Shaping a nanobody against ribosomal silencing factor RsfS

A surface that mixes greasy side chains with charged groups and exposed backbone poses a chemical problem: a binder has to cover the nonpolar parts without stranding polar groups that would otherwise bond to water. The site considered here, spread over strands, helices and loops of RsfS from Planctomycetota, is such a surface. The binder is a nanobody of 115 residues. Every structure described, and every rise, fall or lack of change in affinity, is a computational estimate rather than a measurement.

Target sequence: MAKTKNTAHSTTAPGCKNAAQSPSAVGADSQALAVRFAKLAQERNAEDILVLDLRGVSPITNFFVIGTGTSSRQIAALADELQSLGKELDNKVWKSAGLGVGDWVVLDFVDVVVHLFNQDLRKHYDLELIWGEAPRIDWNG

Starting nanobody: EVQLVESGGGLVQAGESLRLSCAASGSFENVNFMGWYRQPPGKQREGVAAILVFGYILYAESVKGRFAISKANAKNTVYLQMNSLRPEDTAVYYCKVGKSSESYWGQGTQVTVSS

Modelled complex:
Amino acid sequence: MAKTKNTAHSTTAPGCKNAAQSPSAVGADSQALAVRFAKLAQERNAEDILVLDLRGVSPITNFFVIGTGTSSRQIAALADELQSLGKELDNKVWKSAGLGVGDWVVLDFVDVVVHLFNQDLRKHYDLELIWGEAPRIDWNG
Amino acid sequence: EVQLVESGGGLVQAGESLRLSCAASGSFENVNFMGWYRQPPGKQREGVAAILVFGYILYAESVKGRFAISKANAKNTVYLQMNSLRPEDTAVYYCKVGKSSESYWGQGTQVTVSS
């Protein structure tokens, strides 16, 4: 088996992540990828941006990047730019949800998962109460 | 329109287990969130566990290692397996299911854990 690194979901199986793994050096470092996504979100005026370190918390992915957009148009535009940046960095988005509505968008880049909320949904689900135990990465530079 | 029905609550002794179920009825597709919350006596409702889109699972620190959330897609049902129950787990447990701006709460099921 490839125990792998980055893809517990792979059908051809190479590229899985598990509790003992470190970030892969192939392509962008997953922490560096998460930081790049957070910085792009900041450049596009997303608010309340967090990078959560899920290594040791979740076996499925390494990082969440969470941001709040002020409109569905802003969220959609940012989602498009994040997908383009991921492709440029050889980390093409694997799965996405919510793009047609633009109130809670999820972009799954395997080692990094981006969540973009509008303000109402960020508060409504109160997910910070549950995931607020995960360590934060200092992404701001 | 979606209705959620919780079941499985009851009175148990510390150290015992319960399994809560939340069955959804109606047309409910493309959910972003399935989760359990609880409201202890005299306290605010607090999050317990959630399954997010794509299967990402989160737990409150107080229940990690003791509780397990799961779902059965064919039955439109989410479960909460609660092991090693403690008196502080006493609460009304609510399930919440949501997609986009639409979310629904169940009526709640009482869990009481005696010493």

Residues are numbered sequentially along each chain, not by an antibody scheme. Edits always refer to the nanobody. Each mutant is made from, and compared with, the template, meaning the best design so far.

What does L52A do? In the starting nanobody, Leu52 of CDR2 rests against the target's Phe64 and Trp131.

Result: Predicted affinity decreases, and the template stays. The mutant cannot be placed on the target with confidence. Alanine is probably too short to reach the aromatic rings that leucine covers.

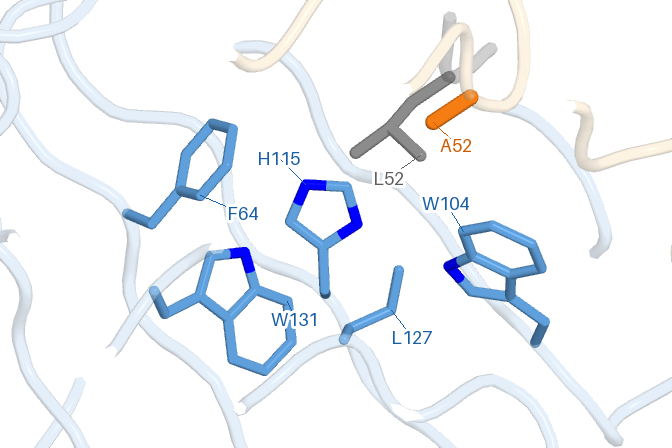
L52A near target Phe64, Trp104, Leu127 and Trp131, with the old side chain gray, the new one orange and target residues blue. Throughout, dashed lines are the polar contacts of just the one model drawn; the text follows the consensus of the predictions, so the two can differ.

How does F54T fare? Phe54, also in CDR2, lies across target Lys95, Ser96, Ala97, Val106 and Asp108.

Result: The edit decreases predicted affinity and is dropped. No reliable binding mode emerges. A small, partly polar threonine likely covers too little of this strand surface.

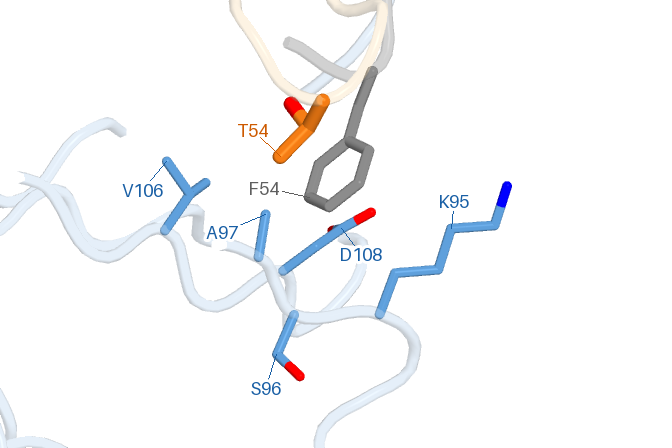
F54T beside target Lys95, Ser96, Ala97, Val106 and Asp108.

What happens with N32D/F33Y/V53K/F54L? In CDR1, Asn32 touches target Trp104, while Phe33 meets Trp104, Tyr125 and Leu127. In CDR2, Val53 touches target Val106, and Phe54 spans the strand patch just described.

Result: Predicted affinity increases, and this mutant becomes the template. Asp32 keeps Trp104 and adds a hydrogen bond to target Tyr125. Tyr33 keeps the old ring's partners and bonds to the Tyr125 backbone. Lys53 stretches along target Ala97, Trp104 and Val106 and bonds to the Trp104 backbone, while Leu54 covers Ser96, Ala97 and Val106. Elsewhere the nanobody's Lys96 and Ser101 gain bonds to Tyr125, and its Ser100 loses one to target Asp103. Adding polar anchors while retaining nonpolar cover is a plausible explanation, but no single edit can take the credit.

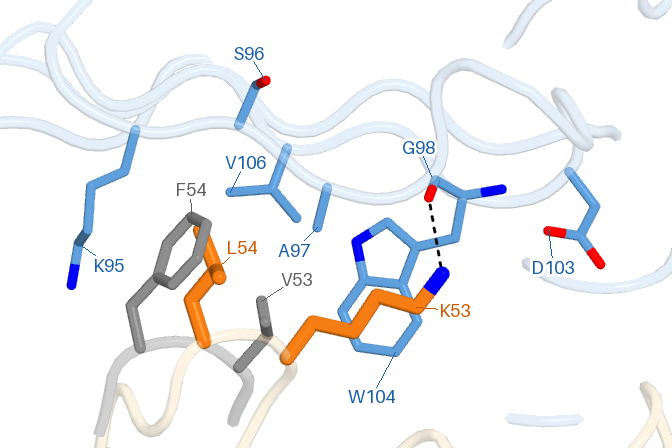
F54L and V53K among target Lys95, Ser96, Ala97, Trp104 and Val106.

What is the effect of Y56I? Tyr56 of CDR2 contacts target Ile60, Phe64 and Val113 and donates a hydrogen bond to Asp108.

Result: An increase in predicted affinity makes this the new template. Ile56 keeps Phe64 and Val113 but gives up Ile60 and the hydrogen bond, and the nanobody's Leu52 picks up target Trp131. A compact aliphatic group may let the loop seat better. A hydrogen bond need not be an asset if it merely replaces one to water.

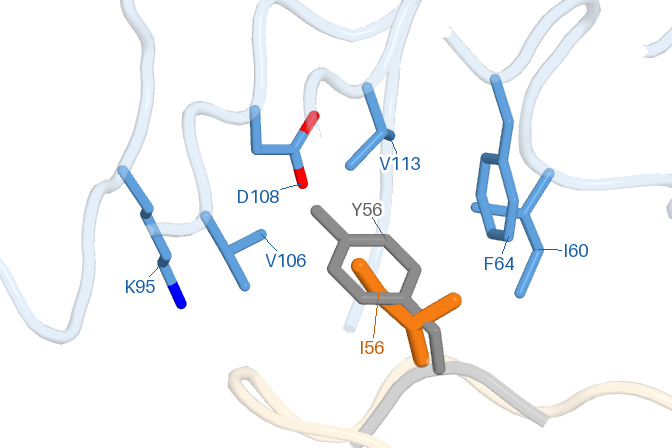
Y56I with target Ile60, Phe64, Asp108 and Val113.

What follows from S103V? Ser103 of CDR3 forms a hydrogen bond with the backbone of target His124.

Result: Predicted affinity decreases, so serine is retained. Val103 leans on His124 and Tyr125, and the nanobody's Lys96 bonds to the His124 backbone instead. However, Asp32 loses its hold on target Tyr125 and Tyr33 loses Leu127. The new nonpolar contact apparently does not repay the missing hydroxyl and the disturbance to CDR1.

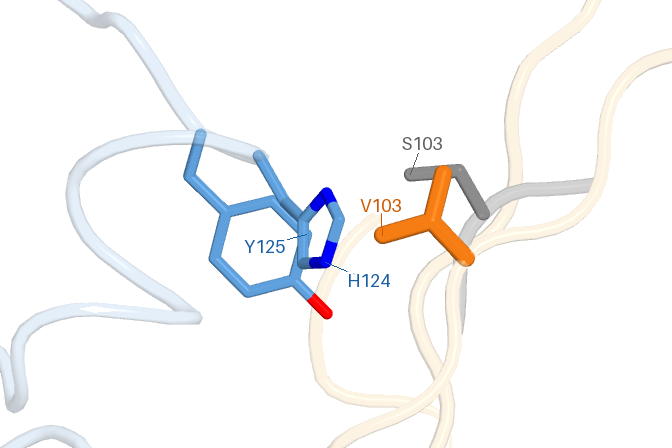
S103V next to target His124 and Tyr125.

How does the template respond to L54F? Leu54 now sits over target Lys95, Ser96, Ala97 and Val106, and the edit restores the starting residue.

Result: Predicted affinity decreases sharply, and the template is unchanged. The complex is no longer modelled with confidence, although the starting design accommodated phenylalanine. The neighbouring edits may have left less room for a rigid ring, a reminder that a residue's value depends on its surroundings.

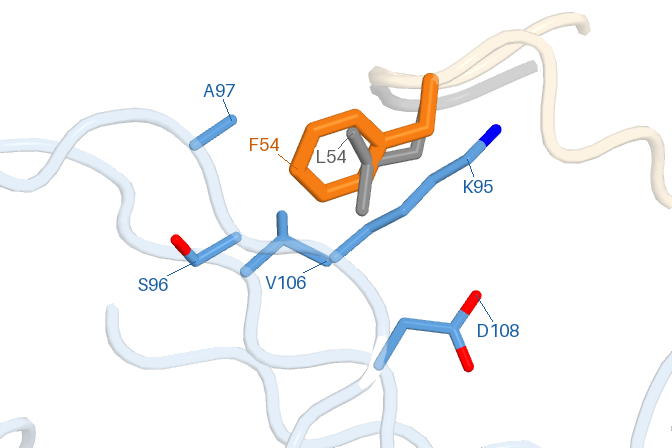
L54F against target Lys95, Ser96, Ala97, Val106 and Asp108.

What about L54T/K99L? Leu54 covers the same strand patch, and Lys99 of CDR3 uses its backbone to hydrogen-bond with target Tyr125.

Result: There is a large decrease in predicted affinity, with no dependable pose, and neither edit is kept. Threonine at 54 was also unfavourable on its own in the starting design, so lost nonpolar cover is a reasonable suspect. The share due to K99L is unknown.

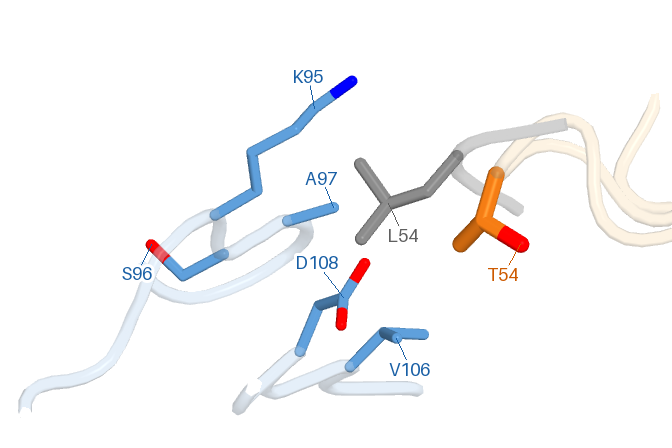
L54T near target Lys95, Ser96, Ala97, Val106 and Asp108.

What does L52A/G98V do? Leu52 is at this stage surrounded by target Phe64, Trp104, Leu127 and Trp131. Gly98 of CDR3 only grazes target Tyr125.

Result: Predicted affinity decreases steeply, and both edits are discarded. The mutant finds no convincing position on the target. Shortening Leu52 probably leaves a hollow in the nonpolar cluster, in line with the earlier L52A mutant. Valine at 98 could add crowding, but the pair does not separate the two effects.

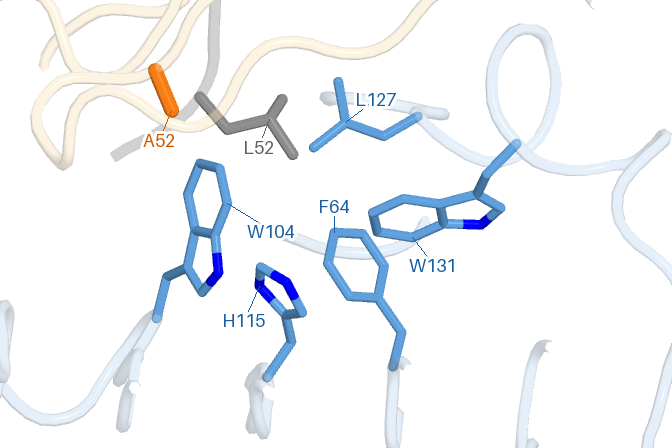
L52A, laid onto the template's pose, with target Phe64, Trp104, Leu127 and Trp131.

How does M34V fare? Met34 belongs to CDR1 and has no lasting contact with the target.

Result: Predicted affinity is essentially unchanged, and methionine stays. Val34 also keeps clear of the target. The nanobody's Lys64 gains a contact with target Gly56, while Leu52 loses Trp131. A conservative swap away from the interface seems to be tolerated.

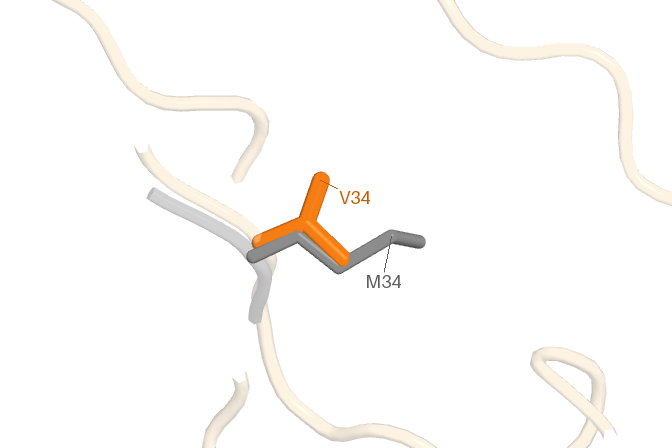
M34V, with no target residue close enough to be drawn.

What happens with Y33G? The ring of Tyr33 in CDR1 lies against target Trp104, Tyr125 and Leu127.

Result: The edit greatly decreases predicted affinity and is not carried forward. No trustworthy complex is obtained. Glycine removes the whole ring and makes the backbone more flexible, and either change could weaken the fit to this aromatic patch.

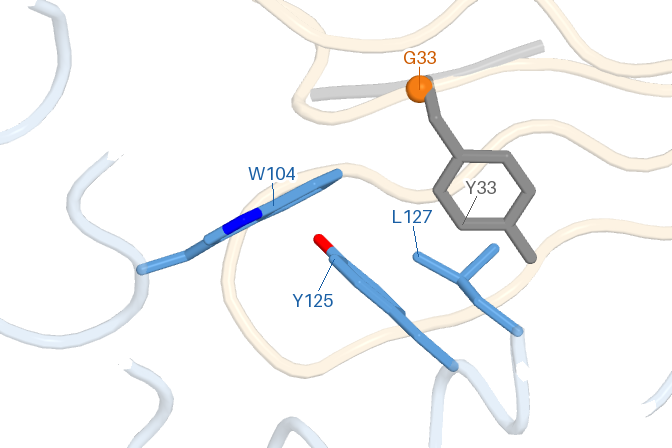
Y33G, laid onto the template's pose, beside target Trp104, Tyr125 and Leu127.

What is the effect of L58V? Leu58 of CDR2 presses on target Phe64 and Trp131.

Result: Predicted affinity increases, and Val58 enters the template. The valine keeps Trp131 and meets target Ile130, without a steady contact to Phe64 in this model. The shorter branched side chain may sit more comfortably against the helix, though the exchange of contacts alone does not explain the gain.

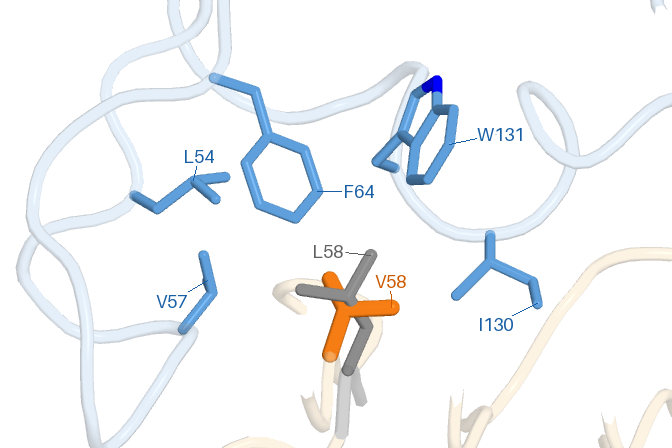
L58V among target Phe64, Ile130 and Trp131.

What follows from G98M? Gly98 of CDR3 has no side chain and just brushes target Tyr125.

Result: A large decrease in predicted affinity leaves the template as it is. The mutant's placement is uncertain. Both mutants with a side chain at 98 fare badly, and this one isolates the position. Space near Tyr125 may be tight, or the loop may need a backbone shape that glycine adopts most easily.

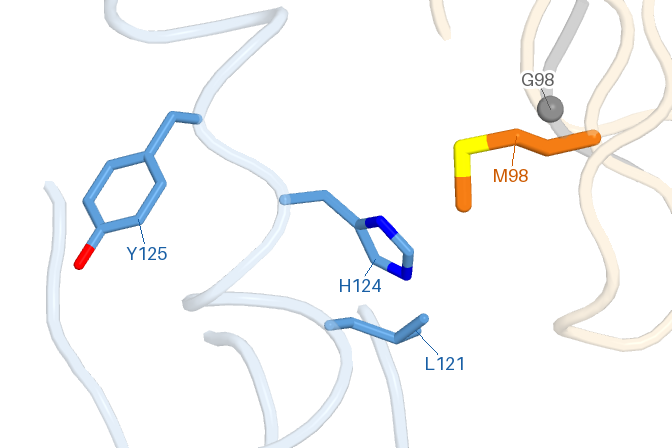
G98M near target Leu121, His124 and Tyr125.

How does the template respond to K53W? Lys53 of CDR2 runs along target Ala97, Trp104 and Val106 and hydrogen-bonds to the Trp104 backbone.

Result: Predicted affinity decreases strongly, so lysine remains. No well-defined pose is found. A broad indole is probably a poor fit where a slender, flexible chain lay, and it cannot offer a polar group in the same place.

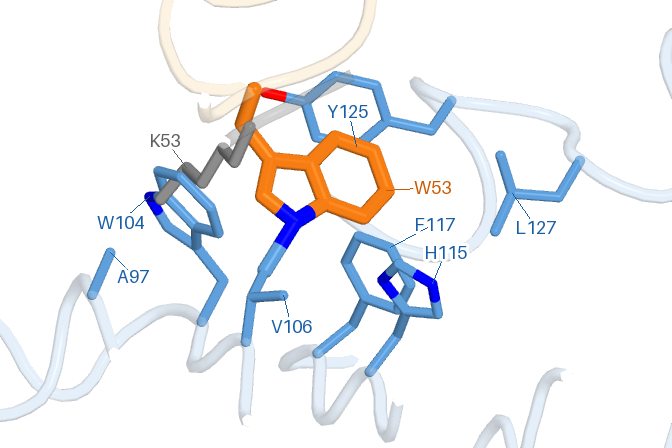
K53W with target Ala97, Trp104, Val106 and Tyr125.

What about K53P? It replaces the same lysine, which touches target Ala97 and Val106 and both contacts and bonds to Trp104.

Result: Here too predicted affinity decreases greatly, without a credible pose, and the edit is dropped. Proline lacks lysine's reach, has no hydrogen-bond donor and may distort CDR2. Since the starting design tolerated valine here, losing the bond may be only part of the cause.

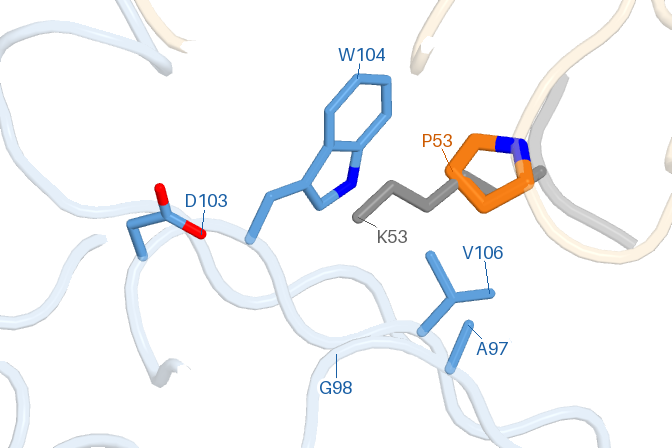
K53P beside target Ala97, Trp104 and Val106.

What does M34I/G55D do? Met34 of CDR1 makes no persistent target contact, and Gly55 of CDR2 only skims target Ile60.

Result: Predicted affinity increases, and both edits join the template. Neither new residue holds a steady contact with the target. The nanobody's Glu61 gains contact with target Glu133 and its Ser103 gains a bond to His124, while Leu52 loses Trp131. These shifts do not clearly account for the gain. An indirect effect on loop shape is possible, and it cannot be assigned to either edit.

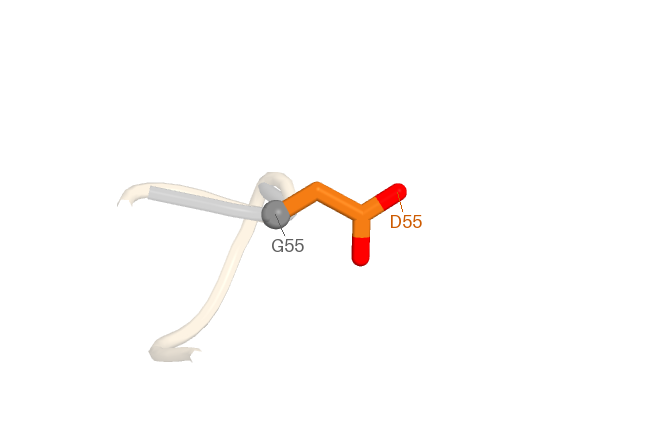
G55D, with no target residue near enough to be drawn.

This mutant is the best design overall. It carries N32D/F33Y/M34I/V53K/F54L/G55D/Y56I/L58V, its interface is modelled with confidence, and its predicted affinity is far above that of the start.

Final nanobody: EVQLVESGGGLVQAGESLRLSCAASGSFENVDYIGWYRQPPGKQREGVAAILKLDIIVYAESVKGRFAISKANAKNTVYLQMNSLRPEDTAVYYCKVGKSSESYWGQGTQVTVSS

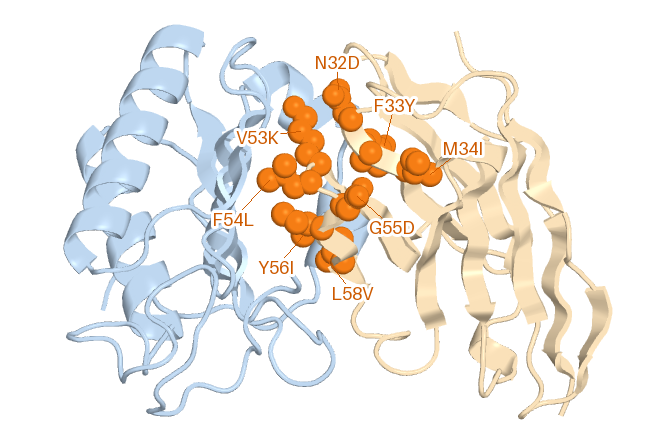
The whole final complex, with the target pale blue, the nanobody pale orange and side chains that differ from the start as orange spheres.

For this target, the predictions favor a CDR2 that presents closely fitted aliphatic side chains. Leu52 fills the space among target Phe64, Trp104 and Leu127, and Leu54 covers the strand patch around Ala97 and Val106. Ile56 meets target Phe64 and Val113, while Val58 meets Phe64, Ile130 and Trp131 in the final model. Size matters in both directions: Ala52 and Thr54 appear too small, whereas Phe54 in the edited loop, Tyr56 and Leu58 all do less well than their smaller replacements.

Around target Trp104, His124 and Tyr125, the predictions favor an aromatic ring at nanobody position 33, a long, slim lysine at 53 and a set of hydrogen bonds. These come from Asp32, Lys96, Ser103 and the CDR3 backbone at 99 and 101. The framework adds contacts near target Leu129 and Glu133, which no edit probes directly. The changes to avoid are stripping the ring from 33, putting tryptophan or proline at 53, adding bulk at Gly98, and trading the hydroxyl of Ser103 for a nonpolar group.